The starting design was a 118-residue nanobody modelled against a bacterial DUF2889 domain-containing protein. All structures and binding effects described here are computational predictions, with no experimental measurements behind them.

Target sequence: MVTFQRTQVVGAEFLDEHTIRFNGIQEDHIYGMEISMKVRIDDGTILQIQGHMKRYTNFVCPQAISVLPKAVGLSLREAEWDKQVMREIGRKGCEHLAEIIIECGRCLDSAILSRDLARALKENPDLRQEEFLNSRKR

Starting nanobody: QVQLQESGGGLVQPGGSLRLSCIASGRISSDDLIGWFRQVPGKERTFVSGINWGNGDPYYVNSVKGRFTISRDRAKNTVYLQMNSLKPEDTAVYYCAAIGFDYPYDYWGQGTQVTVSS

Residues are numbered sequentially along each chain, not by an antibody numbering scheme.

The nanobody sat against a set of target strands and their neighboring loops. In CDR3, I99, G100 and F101 made backbone hydrogen bonds with the target's Q48, K38 and R21, and D106 formed a salt bridge with target K38. From CDR1, D31 hydrogen-bonded to target Q48 and L33 rested on target L47. The framework took part too, with F37 against the target's R40 and L47, and F47 against its T45, L47 and G73. Farther along, Y59 of CDR2 reached the target's P69 and V72.

Each round made one substitution in the working design, meaning the best design up to that point.

## Round 1: F101->L

The binder's F101 lay against the target's S36, Q48 and Q50 and made backbone hydrogen bonds with its R21 and Q48. With leucine here, the nanobody was predicted to bind worse and had no reliable pose. In this version of CDR3, the broad aromatic ring may have helped to seat the loop. The starting design was kept.

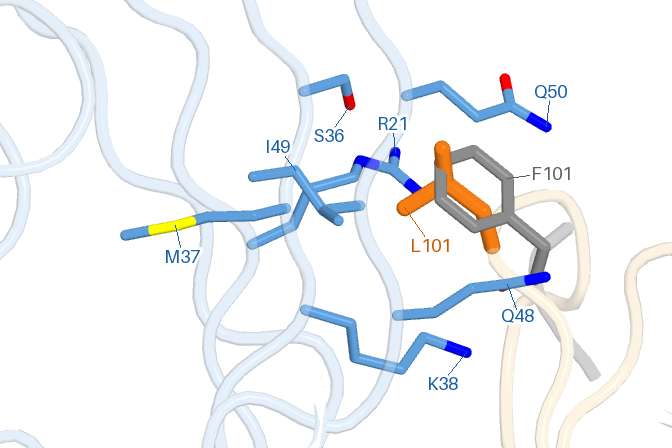
F101->L near target R21, S36, K38, Q48 and Q50, with the old side chain in gray, the new one in orange and target residues in blue. These views use one predicted model apiece and draw its polar contacts as dashes; the text counts only contacts that most of the models share.

## Round 2: Y105->G

Y105, also in the binder's CDR3, had no consistent contact with the target. Replacing it with glycine gave a design predicted to bind worse, with an uncertain placement, and it was dropped. The contacts do not explain this, though glycine's flexibility may have unsettled the loop as it then stood.

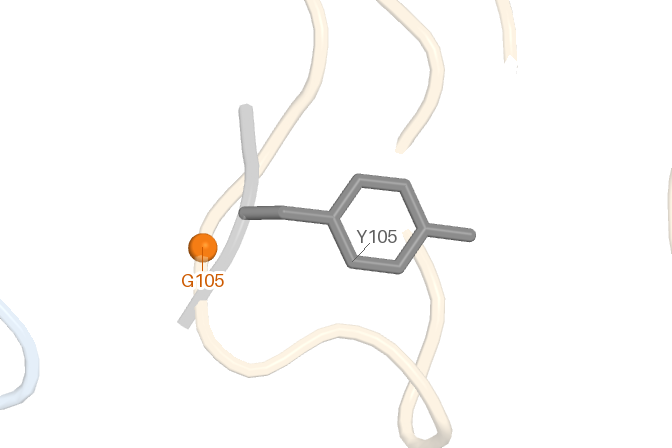
Y105->G, with no target residue close enough to be drawn.

## Round 3: Y103->F

The binder's Y103 rested on target L15, and phenylalanine keeps its ring while removing the hydroxyl. The variant was predicted to bind worse and was set aside. No trustworthy pose emerged, but the result hints that a polar tip mattered at this position.

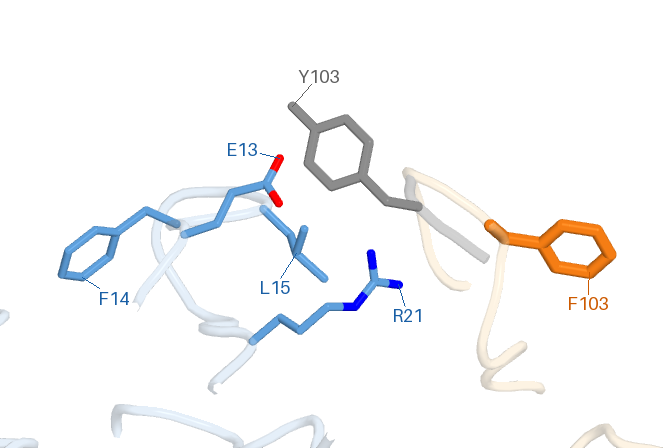
Y103->F beside target E13, F14, L15 and R21.

## Round 4: D32->S

In CDR1, D32 only grazed the target's Q48. Serine, smaller and uncharged, was predicted to bind worse and left the docking unresolved. So faint a contact hardly accounts for that, and the aspartate may instead have supported the shape of its own loop. It stayed.

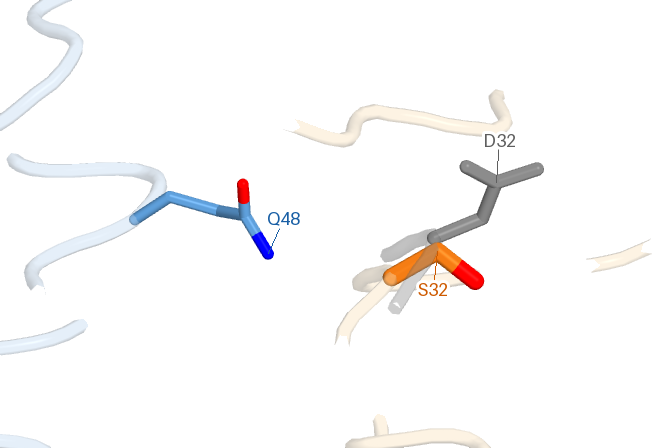
D32->S next to target Q48.

## Round 5: Y103->R

This substitution exchanged the binder tyrosine lying on target L15 for a long, positively charged side chain. The nanobody was predicted to bind better, and it became the working design.

R103 gave up the L15 contact and just brushed target K38. Elsewhere, binder W108 settled against target R40, while binder N62 lost its hydrogen bond to target E78. No strong new contact from the arginine explains the gain. Taken with round 3, it suggests that the position preferred a polar end to a purely hydrophobic ring.

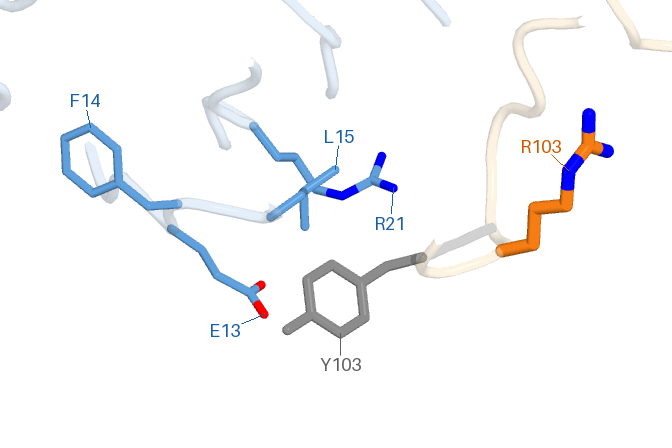
Y103->R with target E13, F14, L15 and R21.

## Round 6: D106->R

The binder's D106 formed a salt bridge with target K38 but also sat near the like-charged target D16. Reversing its charge produced a design predicted to bind far worse, with no dependable pose. Arginine would replace attraction to K38 with repulsion, which probably outweighed any relief near D16. The aspartate was retained.

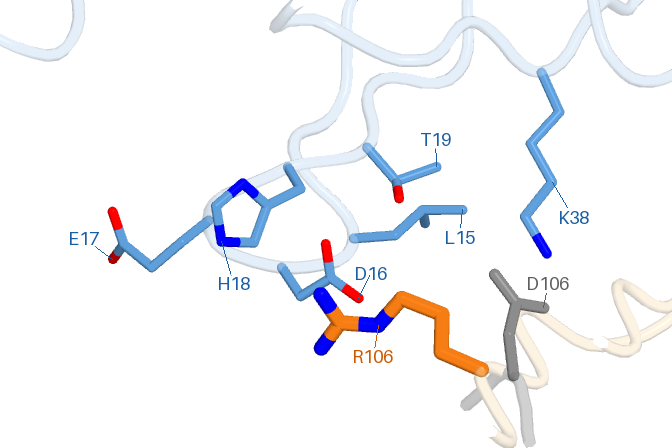
D106->R laid onto the earlier design's pose, near target L15, D16, H18 and K38.

## Round 7: F101->L

With R103 now in place, the binder's F101 touched the target's S36, Q48, I49 and Q50 and still made backbone hydrogen bonds with its R21 and Q48. Leucine in this setting was predicted to bind better and was carried forward.

L101 nestled against the target's S36, M37, K38, Q48 and Q50, keeping the bond to R21 but not the one to Q48. Binder L33 also gained contact with target Q48. The only sequence difference from round 1 was R103, which may have let the loop settle so that a branched side chain fitted these strands better than a flat ring.

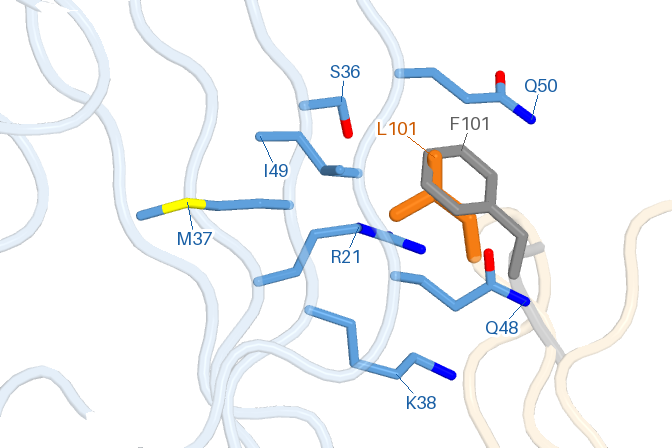
F101->L among target R21, S36, M37, K38, Q48, I49 and Q50.

## Round 8: Y105->G

The binder's Y105 still made no lasting contact with the target, but its loop now carried L101 and R103. The glycine variant was predicted to bind better and took over as the working design.

G105 made a backbone hydrogen bond with target D16. Binder D102 gained a salt bridge with target R21, binder I99 met target K38, and L101 switched its backbone bond from target R21 to Q48. Binder F47 lost contact with target L47. Glycine's backbone freedom, unhelpful in round 2, seems to have let the remodelled loop draw closer to the target.

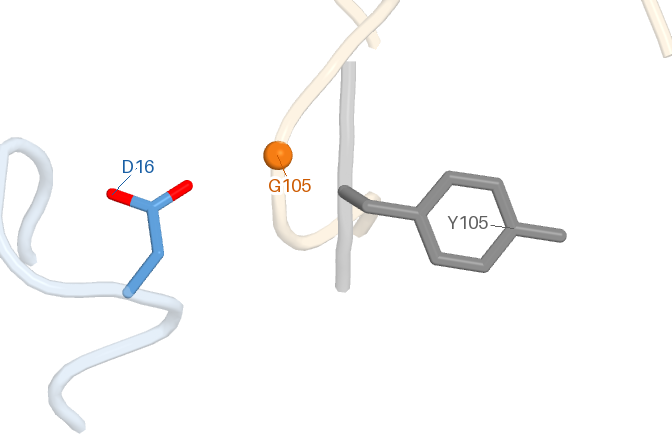
Y105->G beside target D16.

## Round 9: L101->T

The binder's L101 now lay across the target's S36, M37, K38, Q48 and Q50, with its backbone bonded to Q48. Threonine was predicted to bind far worse, and the complex had no well-defined arrangement. Shorter and more polar than leucine or phenylalanine, it probably could not cover this patch. Leucine remained.

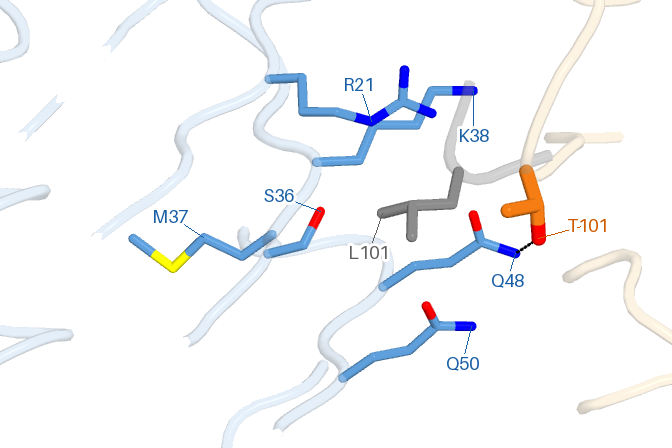
L101->T facing target R21, S36, M37, K38, Q48 and Q50.

## Round 10: D102->L

The binder's D102 was paired with target R21 in a salt bridge. A design with leucine in its place was predicted to bind worse and was not kept.

L102 and L101 both made backbone hydrogen bonds with target R21, and binder F47 regained target L47. However, binder I99, P104 and G105 lost their respective contacts with the target's K38, L15 and D16. The charge pair had probably helped hold the surrounding loop in position.

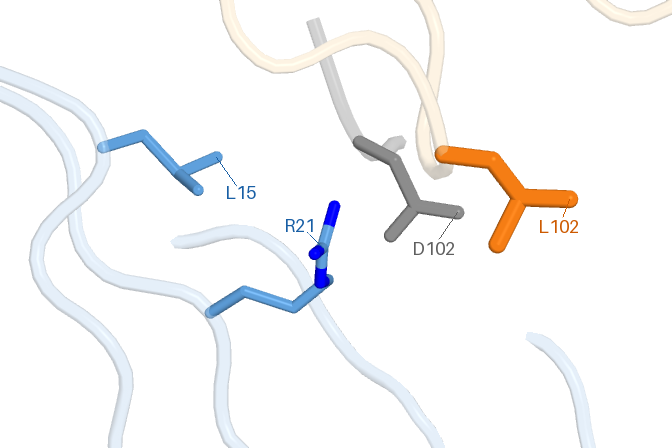
D102->L near target L15 and R21.

## Round 11: I99->L

At the start of CDR3, I99 pressed against the target's K38 and L47 and made a backbone hydrogen bond with its Q48. Although leucine is an isomer of isoleucine, the variant was predicted to bind far worse and could not be placed reliably. Isoleucine branches nearer the backbone, which favors extended conformations and may have suited the target's strands. The substitution was discarded.

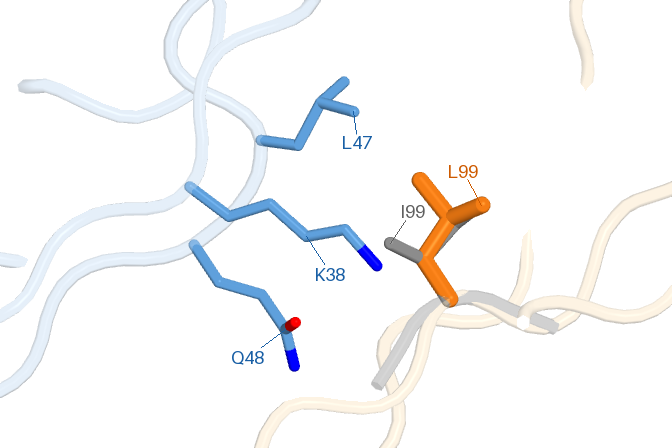
I99->L laid onto the earlier design's pose, with target K38, L47 and Q48.

## Round 12: D32->K

The binder's D32, still only in glancing contact with target Q48, was changed to a long, positive lysine. This design was predicted to bind far worse, gave no convincing pose and was dropped. As with serine, the contacts offer little explanation. Both results would fit a role for the negative charge in organizing CDR1.

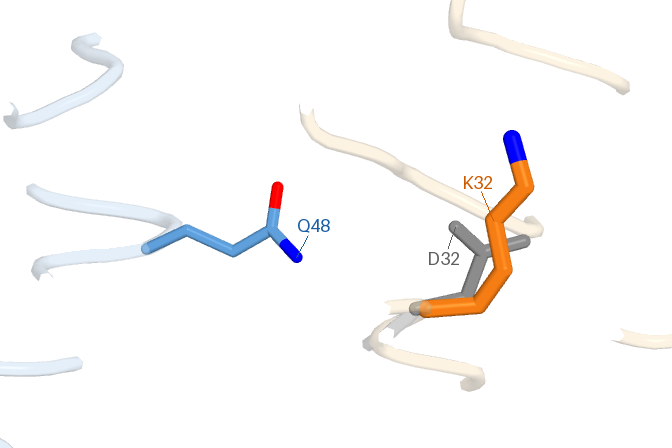
D32->K laid onto the earlier design's pose, beside target Q48.

## Round 13: Y59->S

In CDR2, Y59 leaned on the target's helical P69 and on V72 in a loop. Trimming it to serine gave a nanobody predicted to bind better, which became the working design.

S59 kept the V72 contact and let go of P69, with no other contact changes. A small polar residue may have allowed this side of the nanobody to sit more comfortably than the bulky ring did.

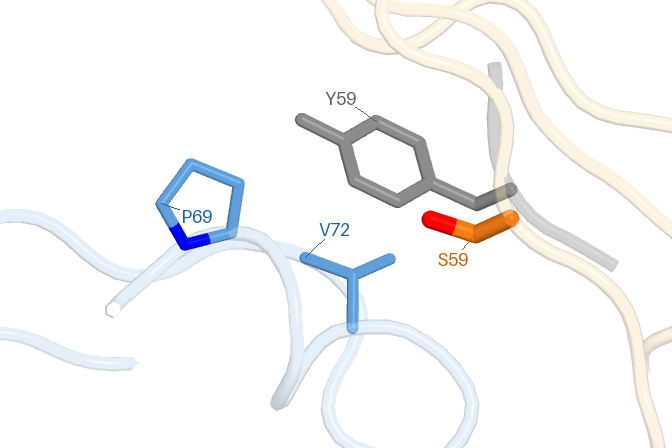
Y59->S opposite target P69 and V72.

## Round 14: G100->N

The binder's G100 made a backbone hydrogen bond with target K38. With asparagine there, the design was predicted to bind far worse, so glycine stayed.

The K38 bond survived, and new contacts linked binder T46, N62 and L101 to the target's D43, E78 and R21, respectively. But binder D102 lost its salt bridge with target R21, P104 left target L15, and G105 lost its bond to target D16. Making room for a side chain probably displaced the rest of CDR3.

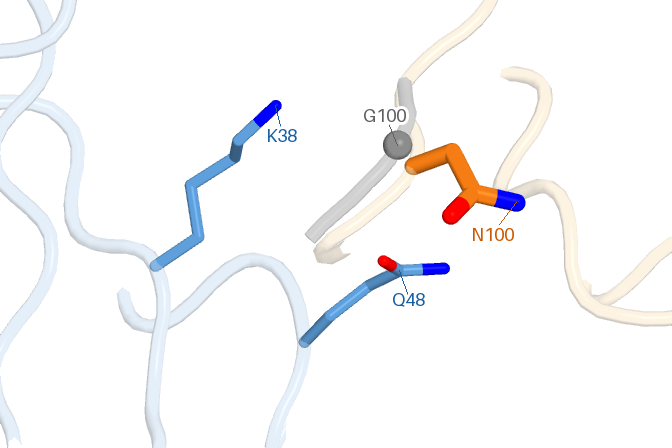
G100->N between target K38 and Q48.

## Round 15: L33->Y

L33 of CDR1 was tucked against the target's L47, Q48 and V72. The tyrosine variant was predicted to bind far worse, lacked a settled pose and was rejected. A long, rigid ring with a hydroxyl was probably a poor match for a largely hydrophobic spot that leucine already filled.

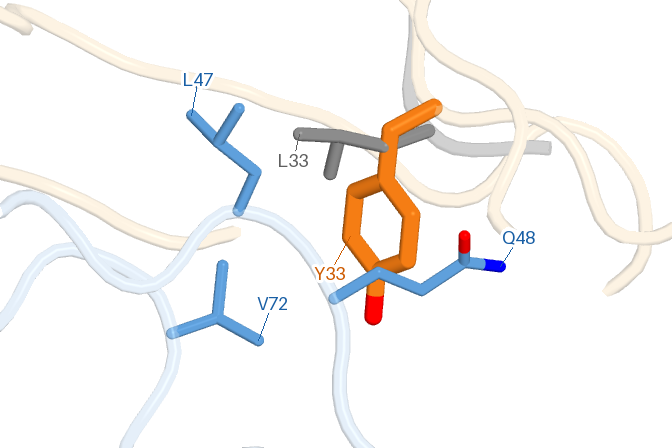
L33->Y against target L47, Q48 and V72.

## Round 16: G100->Q

Glutamine, one carbon longer than asparagine, replaced the binder glycine whose backbone bonded to target K38. It was predicted to bind far worse, with no credible docking, and was not adopted. The two amides together suggest that the loop needed either glycine's lack of bulk or the backbone angles it allows.

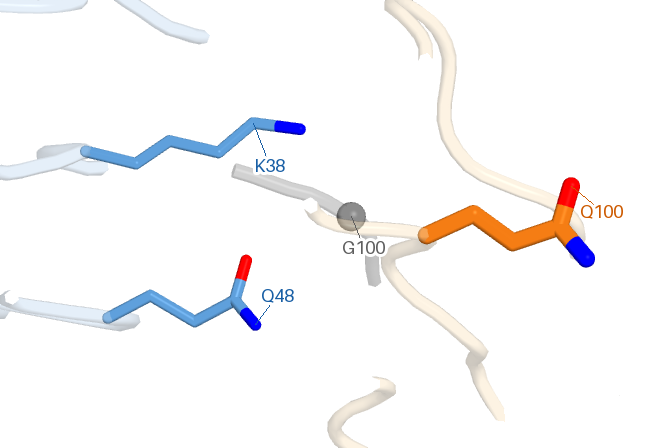
G100->Q laid onto the earlier design's pose, near target K38 and Q48.

## Round 17: S59->L

The binder's S59 touched only target V72. Putting a larger, hydrophobic leucine there gave a design predicted to bind far worse, and serine was kept.

L59 reached both P69 and V72 on the target, as tyrosine had, and binder F47 also met V72. Meanwhile, binder L33 lost the target's L47 and Q48, and binder F37 lost its R40. Bulk at this edge may have tilted the nanobody away from more useful contacts, which would also fit serine's advantage over tyrosine.

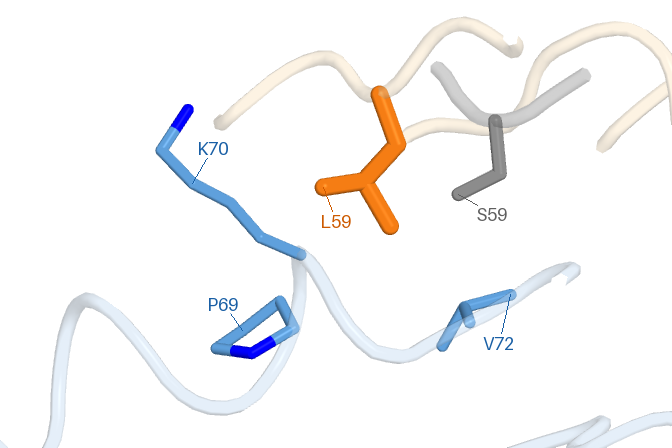
S59->L near target P69, K70 and V72.

## What the predictions favor

The best design overall came from round 13 and carried Y59->S/F101->L/Y103->R/Y105->G. It was predicted to bind far better than the starting nanobody, and its interface was modelled with confidence.

Final nanobody: QVQLQESGGGLVQPGGSLRLSCIASGRISSDDLIGWFRQVPGKERTFVSGINWGNGDPSYVNSVKGRFTISRDRAKNTVYLQMNSLKPEDTAVYYCAAIGLDRPGDYWGQGTQVTVSS

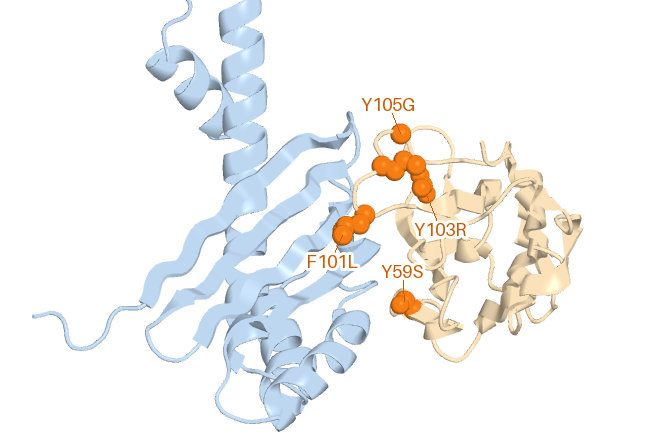
The whole final complex, with the target in pale blue, the binder in pale orange and the side chains that differ from the start as orange spheres.

The predictions favor a CDR3 that lies close along the target's strands, making backbone hydrogen bonds with its Q48, K38 and D16. On the binder, that meant isoleucine at 99, glycine at 100 and leucine at 101, with aspartates at 102 and 106 to pair with the target's R21 and K38. Arginine suited binder position 103. L101 helped only once R103 was present, and G105 only in the loop carrying both, so a substitution rejected early can deserve another try when its neighbors change.

Outside CDR3, the models favor the binder's L33 over the target's L47, Q48 and V72, an aspartate at 32, and a small serine at 59 beside target V72. Framework residues F37, R45 and F47 supplied contacts around the target's R40, D43, T45 and L47, although they were never varied.

The changes to avoid in the binder, according to these predictions, are added bulk at 33, 59 or 100, altered branching at 99, a short polar residue at 101, a purely hydrophobic ring at 103, and loss of the negative charge at 32, 102 or 106.